# A nanobody against an Algoriphagus VapC toxin

The target was a type II toxin-antitoxin system VapC family toxin from Algoriphagus.

Target sequence: MRIFFDVNTILDFFLERSPNQSVVNSLFEKLDQGKITGFITISVIQTCSYYLAQAKGTQVTKEIVGIICRKFQLIEGTKMDVMSAVESSHDDIEDAIHFFTCLSNGIQ

Starting nanobody, numbered sequentially along the chain: EVQLVESGGGLVQAGGSLRLSCAASGRIGSGYAIGWFRQAPGKERTFVARIKWSDGDTYYADSVKGRFTISRDNAKNTVYLQMNSLKPEDTAIYYCAAGIEYRGGGLYDYWGQGTQVTVSS

Modelled complex:
Amino acid sequence: MRIFFDVNTILDFFLERSPNQSVVNSLFEKLDQGKITGFITISVIQTCSYYLAQAKGTQVTKEIVGIICRKFQLIEGTKMDVMSAVESSHDDIEDAIHFFTCLSNGIQ
Amino acid sequence: EVQLVESGGGLVQAGGSLRLSCAASGRIGSGYAIGWFRQAPGKERTFVARIKWSDGDTYYADSVKGRFTISRDNAKNTVYLQMNSLKPEDTAIYYCAAGIEYRGGGLYDYWGQGTQVTVSS
Repeated sequence: MRIFFDVNTILDFFLERSPNQSVVNSLFEKLDQGKITGFITISVIQTCSYYLAQAKGTQVTKEIVGIICRKFQLIEGTKMDVMSAVESSHDDIEDAIHFFTCLSNGIQ
Repeated sequence: EVQLVESGGGLVQAGGSLRLSCAASGRIGSGYAIGWFRQAPGKERTFVARIKWSDGDTYYADSVKGRFTISRDNAKNTVYLQMNSLKPEDTAIYYCAAGIEYRGGGLYDYWGQGTQVTVSS
């Protein structure tokens, strides 16, 4: 199973802030077991790093980013993915860019 | 980089006790935990117990709670799993692992080679 992880999912896990924390924890357990393949972008890592550093300090944040990079596969968007998002009828350009980036990398 | 080496596995009769050791080499980050997982033949690897490196906070799987105790020796950079009241269903390869764990979930990126524990009836 191939899953893209967004900022909120990452932060919900590491900051234990979800009203459905057991579901989030189960998702990360499946990733750690290799039952799912997790995909993330550099922009998600950058945004998560900003918030994690404020909550947990720089040293713990470096440890978290390190394990994210070792456990997740990185994907990147292209100029075409951004232009597809611009030309789409989506109102949220950030979500549209993620959507087309996932499509071009074979992720639903 | 962290290297983990397990020891203390063996053959033991049901009701008996065994103590596993996990010697860590290298620097363990303050946000890290060291824990134990086990894998029975033909089954998936499952969580057993972990101890946080910075504060010694422990967490156990329900199946071992009250029978197993995880502890650490900071001077030796070593984590122990004391296994009491062993049952045949505890038979497995036991793996030491290091990672970032949050109650019921975690990401473990350093693994030992495993040590066999066999509990005979």

All structures and binding outcomes here were predicted from modeled complexes, and none was measured.

## Step 1: p.Leu107Thr + p.Asp109Pro

Computationally, the binder carrying p.Leu107Thr + p.Asp109Pro bound far less favorably than the starting design, which remained the incumbent. In the binder's CDR3 loop, Leu107 had rested against target Phe28, Asp32, Ile67 and Lys71, while Asp109 had touched target Ile67 and formed a salt bridge with Arg70. The variant could not be placed reliably, so the loss of nonpolar surface and charge pairing was only an inferred cause.

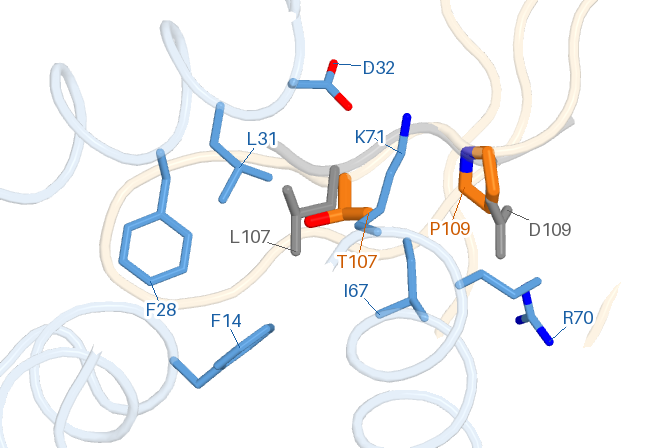
The p.Leu107Thr + p.Asp109Pro variant laid onto the incumbent's pose near target Phe28, Ile67 and Arg70, with old side chains gray, new ones orange and target residues blue. Each close-up shows one of several predicted models, with close polar atoms joined by dashes; the discussion ignores those that don't recur across predictions.

## Step 2: p.Gly105Gln + p.Asp109Gly

The binder bearing p.Gly105Gln + p.Asp109Gly was predicted to engage the target less tightly than the incumbent. Gly105 in CDR3 had only grazed target Phe13 and Asn25. No dependable complex emerged, but glycine at binder position 109 had no carboxylate to offer target Arg70, a plausible part of the cost.

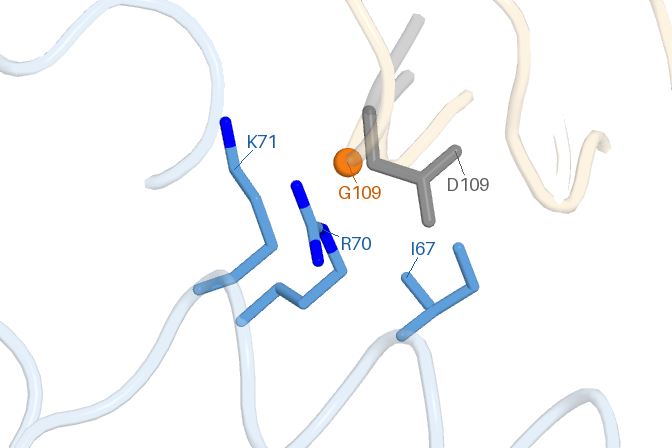
The p.Asp109Gly replacement beside target Ile67, Arg70 and Lys71.

## Step 3: p.Gly31Leu + p.Asp109His

The p.Gly31Leu + p.Asp109His form gripped the target less tightly in the prediction. Gly31 in CDR1 had made a backbone hydrogen bond to target Glu63. Leucine may have disturbed that close approach, and histidine lacked the negative charge that suited target Arg70, but the new contacts were uncertain.

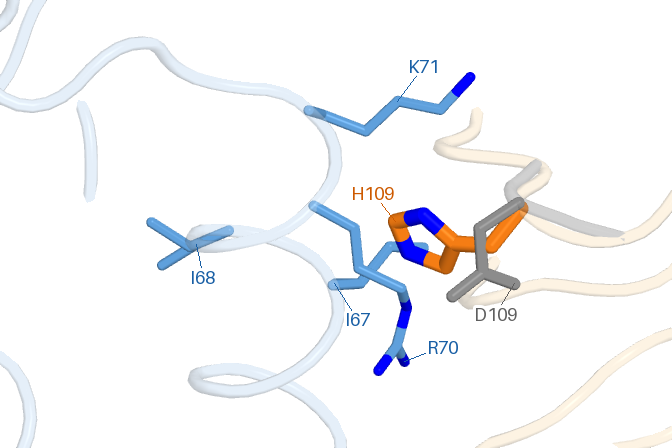
The p.Asp109His replacement overlaid on the incumbent's pose near target Ile67 and Arg70.

## Step 4: p.Gly31Lys + p.Leu107Arg

In brief, the predicted verdict on p.Gly31Lys + p.Leu107Arg was far worse. Arginine put a charge where leucine had met the nonpolar side chains of target Phe28 and Ile67, probably a poor match. Lysine might in principle have paired with target Glu63, but there was no trustworthy arrangement in which to check.

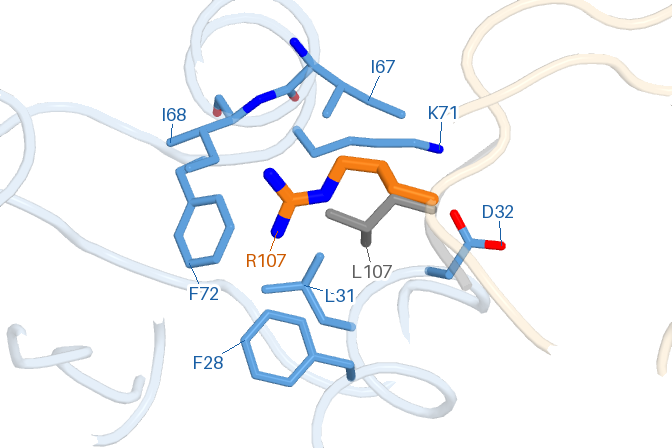
The p.Leu107Arg replacement overlaid on the incumbent's pose among target Phe28, Asp32, Ile67 and Lys71.

## Step 5: p.Gly104Asn + p.Asp109Met

Computationally, the binder carrying p.Gly104Asn + p.Asp109Met bound unfavorably compared with the incumbent. Gly104 in CDR3 had lain just within reach of target Asn25 and Glu29. Methionine could offer nonpolar surface to target Ile67 but no salt bridge to Arg70. The binding geometry was unresolved, and neither replacement could be blamed alone.

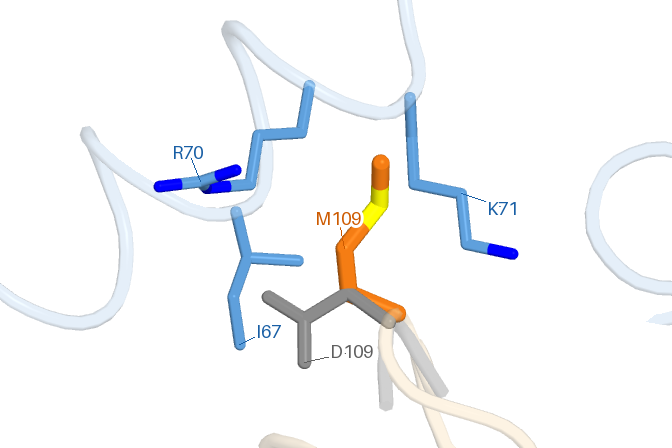
The p.Asp109Met replacement with target Ile67, Arg70 and Lys71.

## Step 6: p.Gly31Phe + p.Gly99Ile

The binder bearing p.Gly31Phe + p.Gly99Ile was predicted to engage far less tightly than the incumbent. Bulky residues replaced a CDR1 glycine bonded to target Glu63 and a CDR3 glycine that had brushed target Ile67. Crowding or altered loop shape was a reasonable guess, although the variant's placement was too doubtful to confirm it.

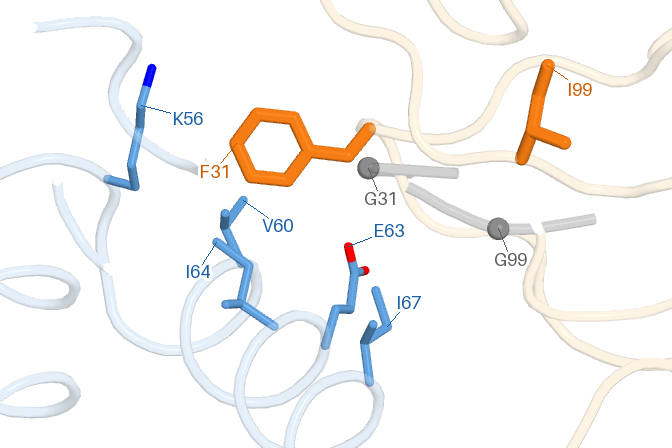
The p.Gly31Phe + p.Gly99Ile replacements near target Val60, Glu63, Ile64 and Ile67.

## Step 7: p.Tyr108Thr

The p.Tyr108Thr form had a far weaker predicted grip, and the starting design remained the incumbent. Tyr108 in CDR3 had made backbone hydrogen bonds to target Asp32 and Lys71. Threonine could in principle have kept these, and no reliable complex was obtained, so the contacts did not explain the loss.

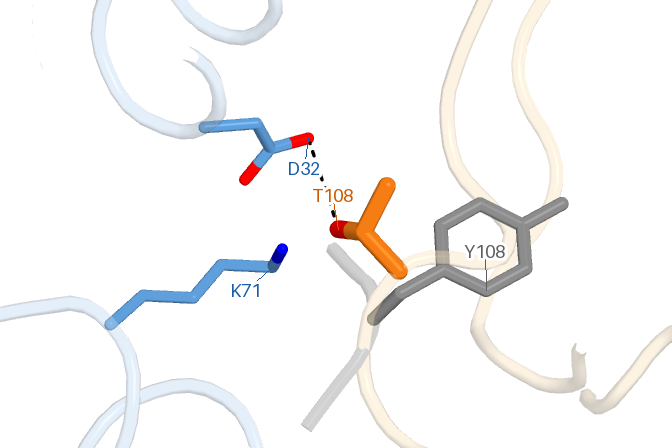
The p.Tyr108Thr replacement beside target Asp32 and Lys71.

## Step 8: p.Tyr102Leu + p.Tyr108Thr

In a word, the prediction for p.Tyr102Leu + p.Tyr108Thr was better, and this variant became the incumbent. Binder Thr108 kept the backbone bonds to target Asp32 and Lys71 and added a hydrogen bond to Asp32, a natural partner for a hydroxyl.

In CDR3, Tyr102 had lain against target Phe13, Phe14 and Glu16, whereas Leu102 made no lasting contact. Binder Glu101 met the phenylalanines instead, close to the like charge of target Glu16, and binder Leu107 lost touch with target Asp32. Set beside step 7, this showed that the effect of Thr108 depended on the residue at position 102.

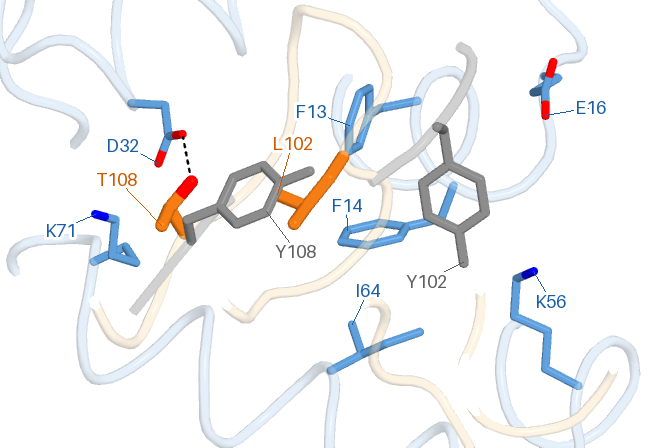
The p.Tyr102Leu + p.Tyr108Thr replacements with target Phe13, Phe14, Glu16, Asp32 and Lys71.

## Step 9: p.Ser30Arg + p.Thr108Leu

Computationally, the binder carrying p.Ser30Arg + p.Thr108Leu bound far less favorably than the new incumbent. Ser30 in CDR1 had made a backbone hydrogen bond to target Glu63, and leucine removed the hydroxyl available to target Asp32. Either change could have mattered, and the model settled on no clear arrangement.

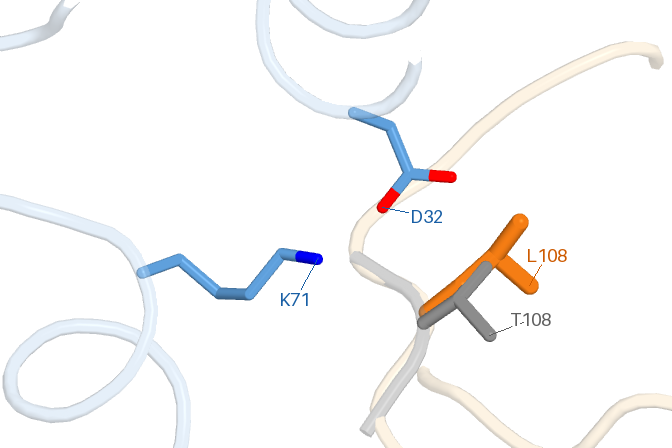
The p.Thr108Leu replacement near target Asp32 and Lys71.

## Step 10: p.Glu101Phe

The binder bearing p.Glu101Phe was predicted to engage more tightly than the incumbent and took its place. Glu101 in CDR3 had touched target Phe13 and Phe14, yet Phe101 made no persistent contact. Instead, binder Leu102 settled against target Phe13, Phe14 and Glu16, while binder Ile100 lost contact with target Glu63. The gain probably came from relieving repulsion with target Glu16 and letting a nonpolar neighbor cover the aromatic patch.

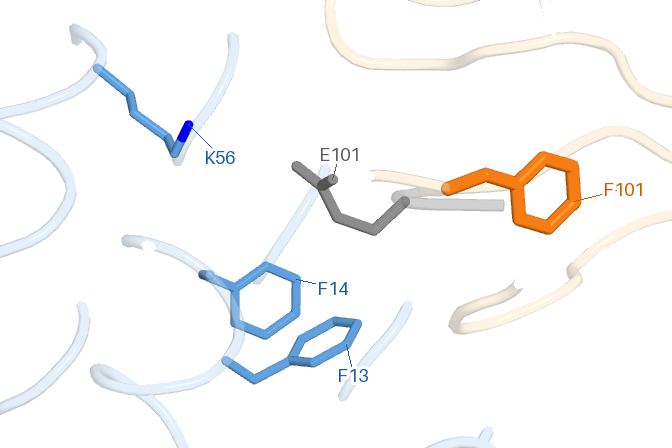
The p.Glu101Phe replacement with target Phe13, Phe14 and Lys56.

## Step 11: p.Gly106Asp + p.Leu107Met

The p.Gly106Asp + p.Leu107Met form gripped less tightly in the model and was dropped. In CDR3, Met107 kept leucine's contacts with target Phe28, Ile67 and Lys71 and also reached Phe13 and Phe14. Binder Asp106, like the glycine before it, only skimmed target Phe13, Phe28 and Asp32. Broader contact thus brought no net benefit, and the contacts left the decline unexplained.

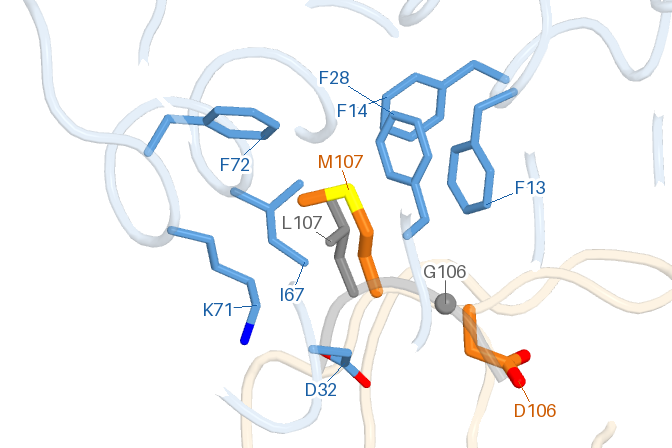
The p.Gly106Asp + p.Leu107Met replacements among target Phe13, Phe14, Phe28, Asp32 and Ile67.

## Step 12: p.Asp109Lys

Put briefly, the prediction for p.Asp109Lys was far worse. This lone replacement reversed the charge of the CDR3 residue that had paired with target Arg70. Although the new contacts could not be established, it gave the most direct support for the inference that this salt bridge mattered.

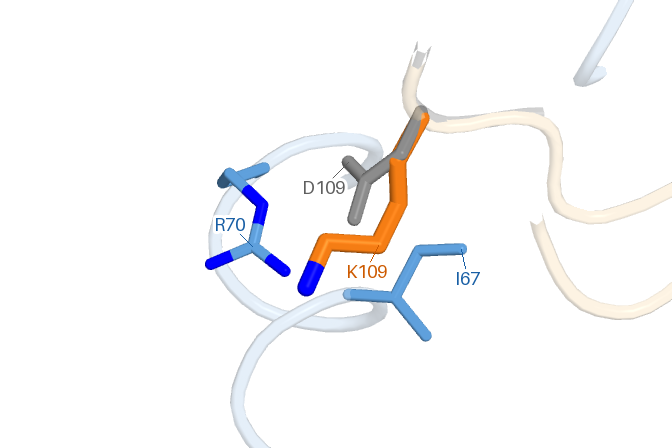
The p.Asp109Lys replacement overlaid on the incumbent's pose beside target Ile67 and Arg70.

## Step 13: p.Leu102Glu + p.Leu107Gln

Computationally, the binder carrying p.Leu102Glu + p.Leu107Gln bound far less favorably than the incumbent. Binder Leu102 had covered target Phe13, Phe14 and Glu16, and Leu107 had covered target Phe28, Ile67 and Lys71. No credible complex formed in the model. Polar side chains presumably suited these largely oily surfaces poorly, and glutamate may also have repelled target Glu16.

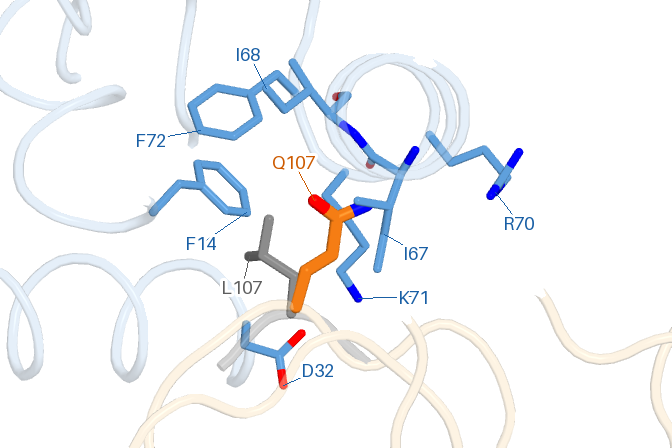
The p.Leu107Gln replacement overlaid on the incumbent's pose near target Ile67, Lys71 and Phe72.

## Step 14: p.Arg103Tyr + p.Leu107Phe

The binder bearing p.Arg103Tyr + p.Leu107Phe was predicted to engage far less tightly than the incumbent. Arg103 in CDR3, which began with a backbone bond to target Asn25, had by now formed a salt bridge with target Glu16 that tyrosine could not supply. Phenylalanine remained nonpolar but may have been too bulky for leucine's site. The variant's position was uncertain, and the two effects could not be separated.

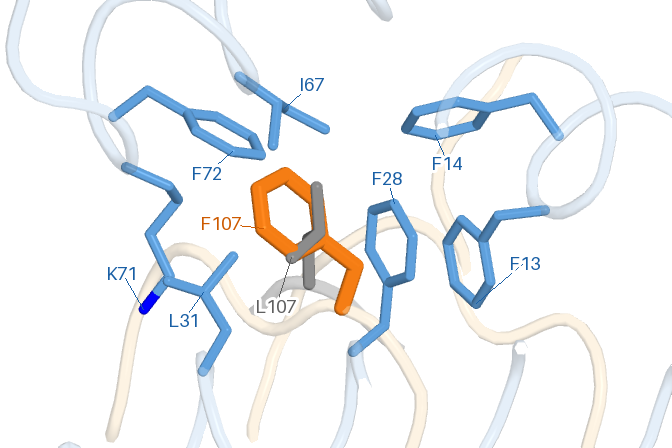
The p.Leu107Phe replacement among target Phe28, Leu31, Ile67 and Phe72.

## Step 15: p.Gly29Lys + p.Asp109Phe

The p.Gly29Lys + p.Asp109Phe form had a far looser computed grip. Gly29 in CDR1 had made only glancing contact with target Glu63. The variant had no well-defined binding mode, but the result was again consistent with a cost for removing the acidic partner of target Arg70.

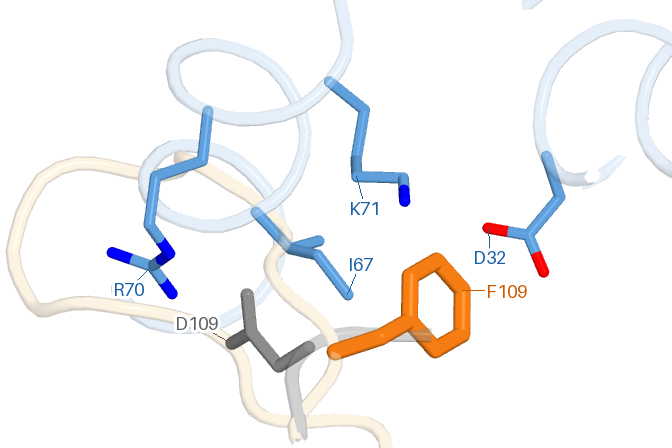
The p.Asp109Phe replacement overlaid on the incumbent's pose near target Ile67, Arg70 and Lys71.

## Step 16: p.Gly106Glu

In a word, the prediction for p.Gly106Glu was neutral, and the incumbent stayed. At this lightly engaged CDR3 position, glutamate brought a like charge near target Asp32. Binder Gly104 gained a backbone hydrogen bond to target Asn25 and binder Leu107 reached target Phe13 and Asp32, while binder Leu102 lost target Phe14. Gains and penalties may have roughly canceled.

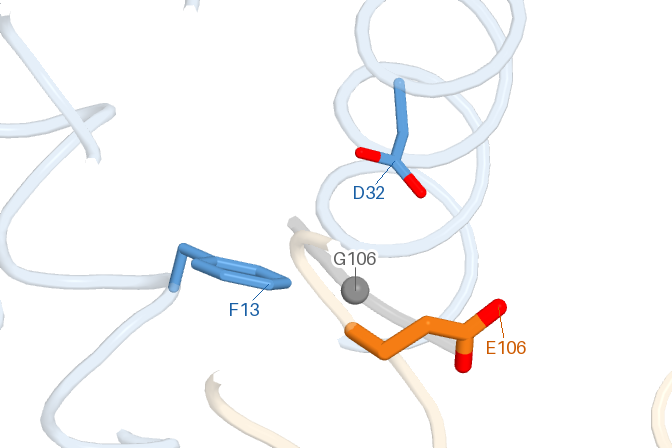
The p.Gly106Glu replacement beside target Phe13 and Asp32.

## Step 17: p.Asp55Ser + p.Leu102Met

Computationally, the binder carrying p.Asp55Ser + p.Leu102Met bound favorably compared with the incumbent and succeeded it. Like leucine, Met102 lay against target Phe13, Phe14 and Glu16, and binder Ile100 regained target Glu63. Position 55 in CDR2 had no stable contact before or after. Flexible, sulfur-bearing methionine may have fitted the aromatic rings better, but an indirect benefit from serine could not be excluded.

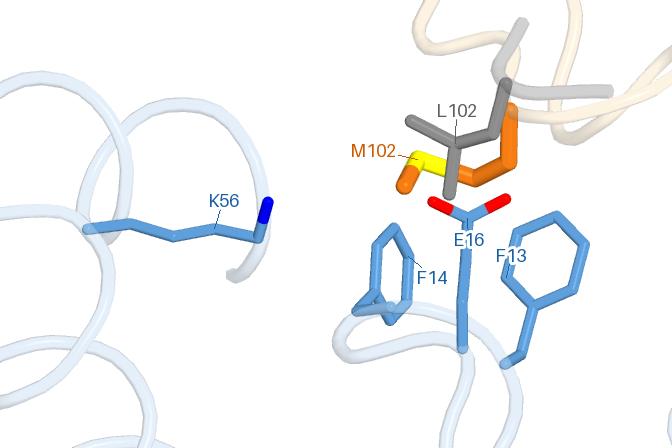
The p.Leu102Met replacement with target Phe13, Phe14 and Glu16.

## Step 18: p.Gly31Asn + p.Arg103Pro

The binder bearing p.Gly31Asn + p.Arg103Pro was predicted to engage far less tightly than the incumbent. Binder Asn31 kept the backbone bond to target Glu63 and added contact with Val60, and binder Asp109 leaned onto target Arg70. Pro103, however, gave up the salt bridge and scarcely reached target Glu16.

In the binder's framework, Glu44 no longer rested against target Lys35 and Arg45 lost a backbone bond to target Gln33. Binder Ile100 also left target Glu63. These scattered losses suggested a wider shift, possibly because proline constrained CDR3.

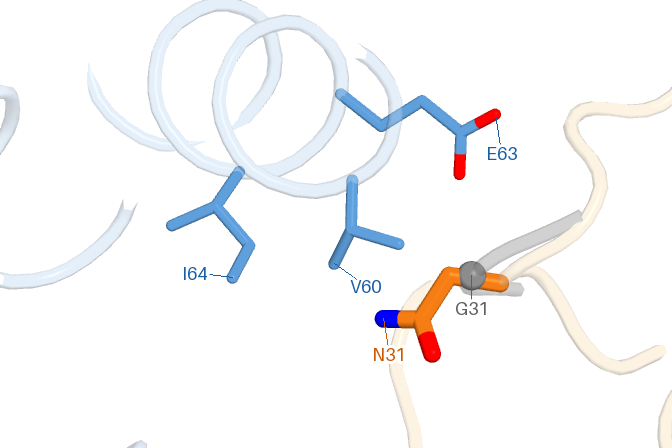
The p.Gly31Asn replacement near target Val60, Glu63 and Ile64.

## The resulting design

The best design was the incumbent from step 17, carrying p.Asp55Ser + p.Glu101Phe + p.Tyr102Met + p.Tyr108Thr relative to the start. It was predicted to bind far better than the starting nanobody, and its interface was modeled with confidence.

Final sequence: EVQLVESGGGLVQAGGSLRLSCAASGRIGSGYAIGWFRQAPGKERTFVARIKWSSGDTYYADSVKGRFTISRDNAKNTVYLQMNSLKPEDTAIYYCAAGIFMRGGGLTDYWGQGTQVTVSS

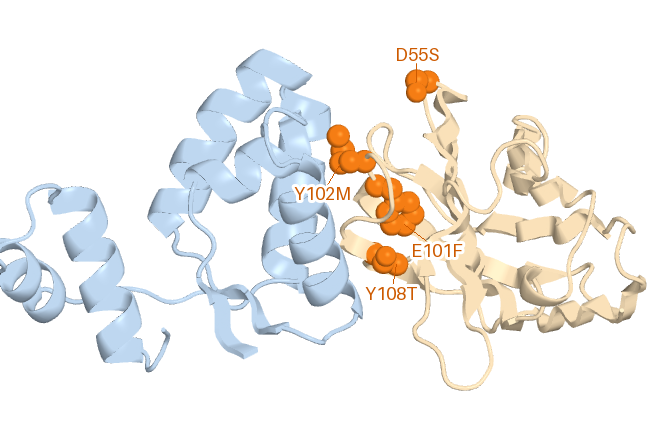
The whole final complex, with the target pale blue, the binder pale orange and side chains that differ from the start as orange spheres.

## What the target asked of a binder

The predictions favored a nonpolar CDR3 core: Ile100 against target Phe14, Glu63, Ile64 and Ile67; Met102 against target Phe13, Phe14 and Glu16; and Leu107 against target Phe28, Ile67, Lys71 and Phe72. Every variant that replaced Leu107 fared worse, although each carried a second change.

Around that core they favored complementary charges, with binder Asp109 facing target Arg70, binder Arg103 facing target Glu16, and binder Glu44, never varied, facing target Lys35. A small hydroxyl residue at binder position 108 suited target Asp32, but was favored only with Tyr102 also replaced. In CDR1, Ser30 and Gly31 made backbone bonds to target Glu63, while Tyr32 touched that residue and bonded to target Arg70.

The predictions argued against removing the acid at binder position 109 or keeping one at 101, near target Glu16. Less directly, through paired replacements, they disfavored polar residues at 102 and 107, the loss of Arg103, and larger side chains at 29 to 31.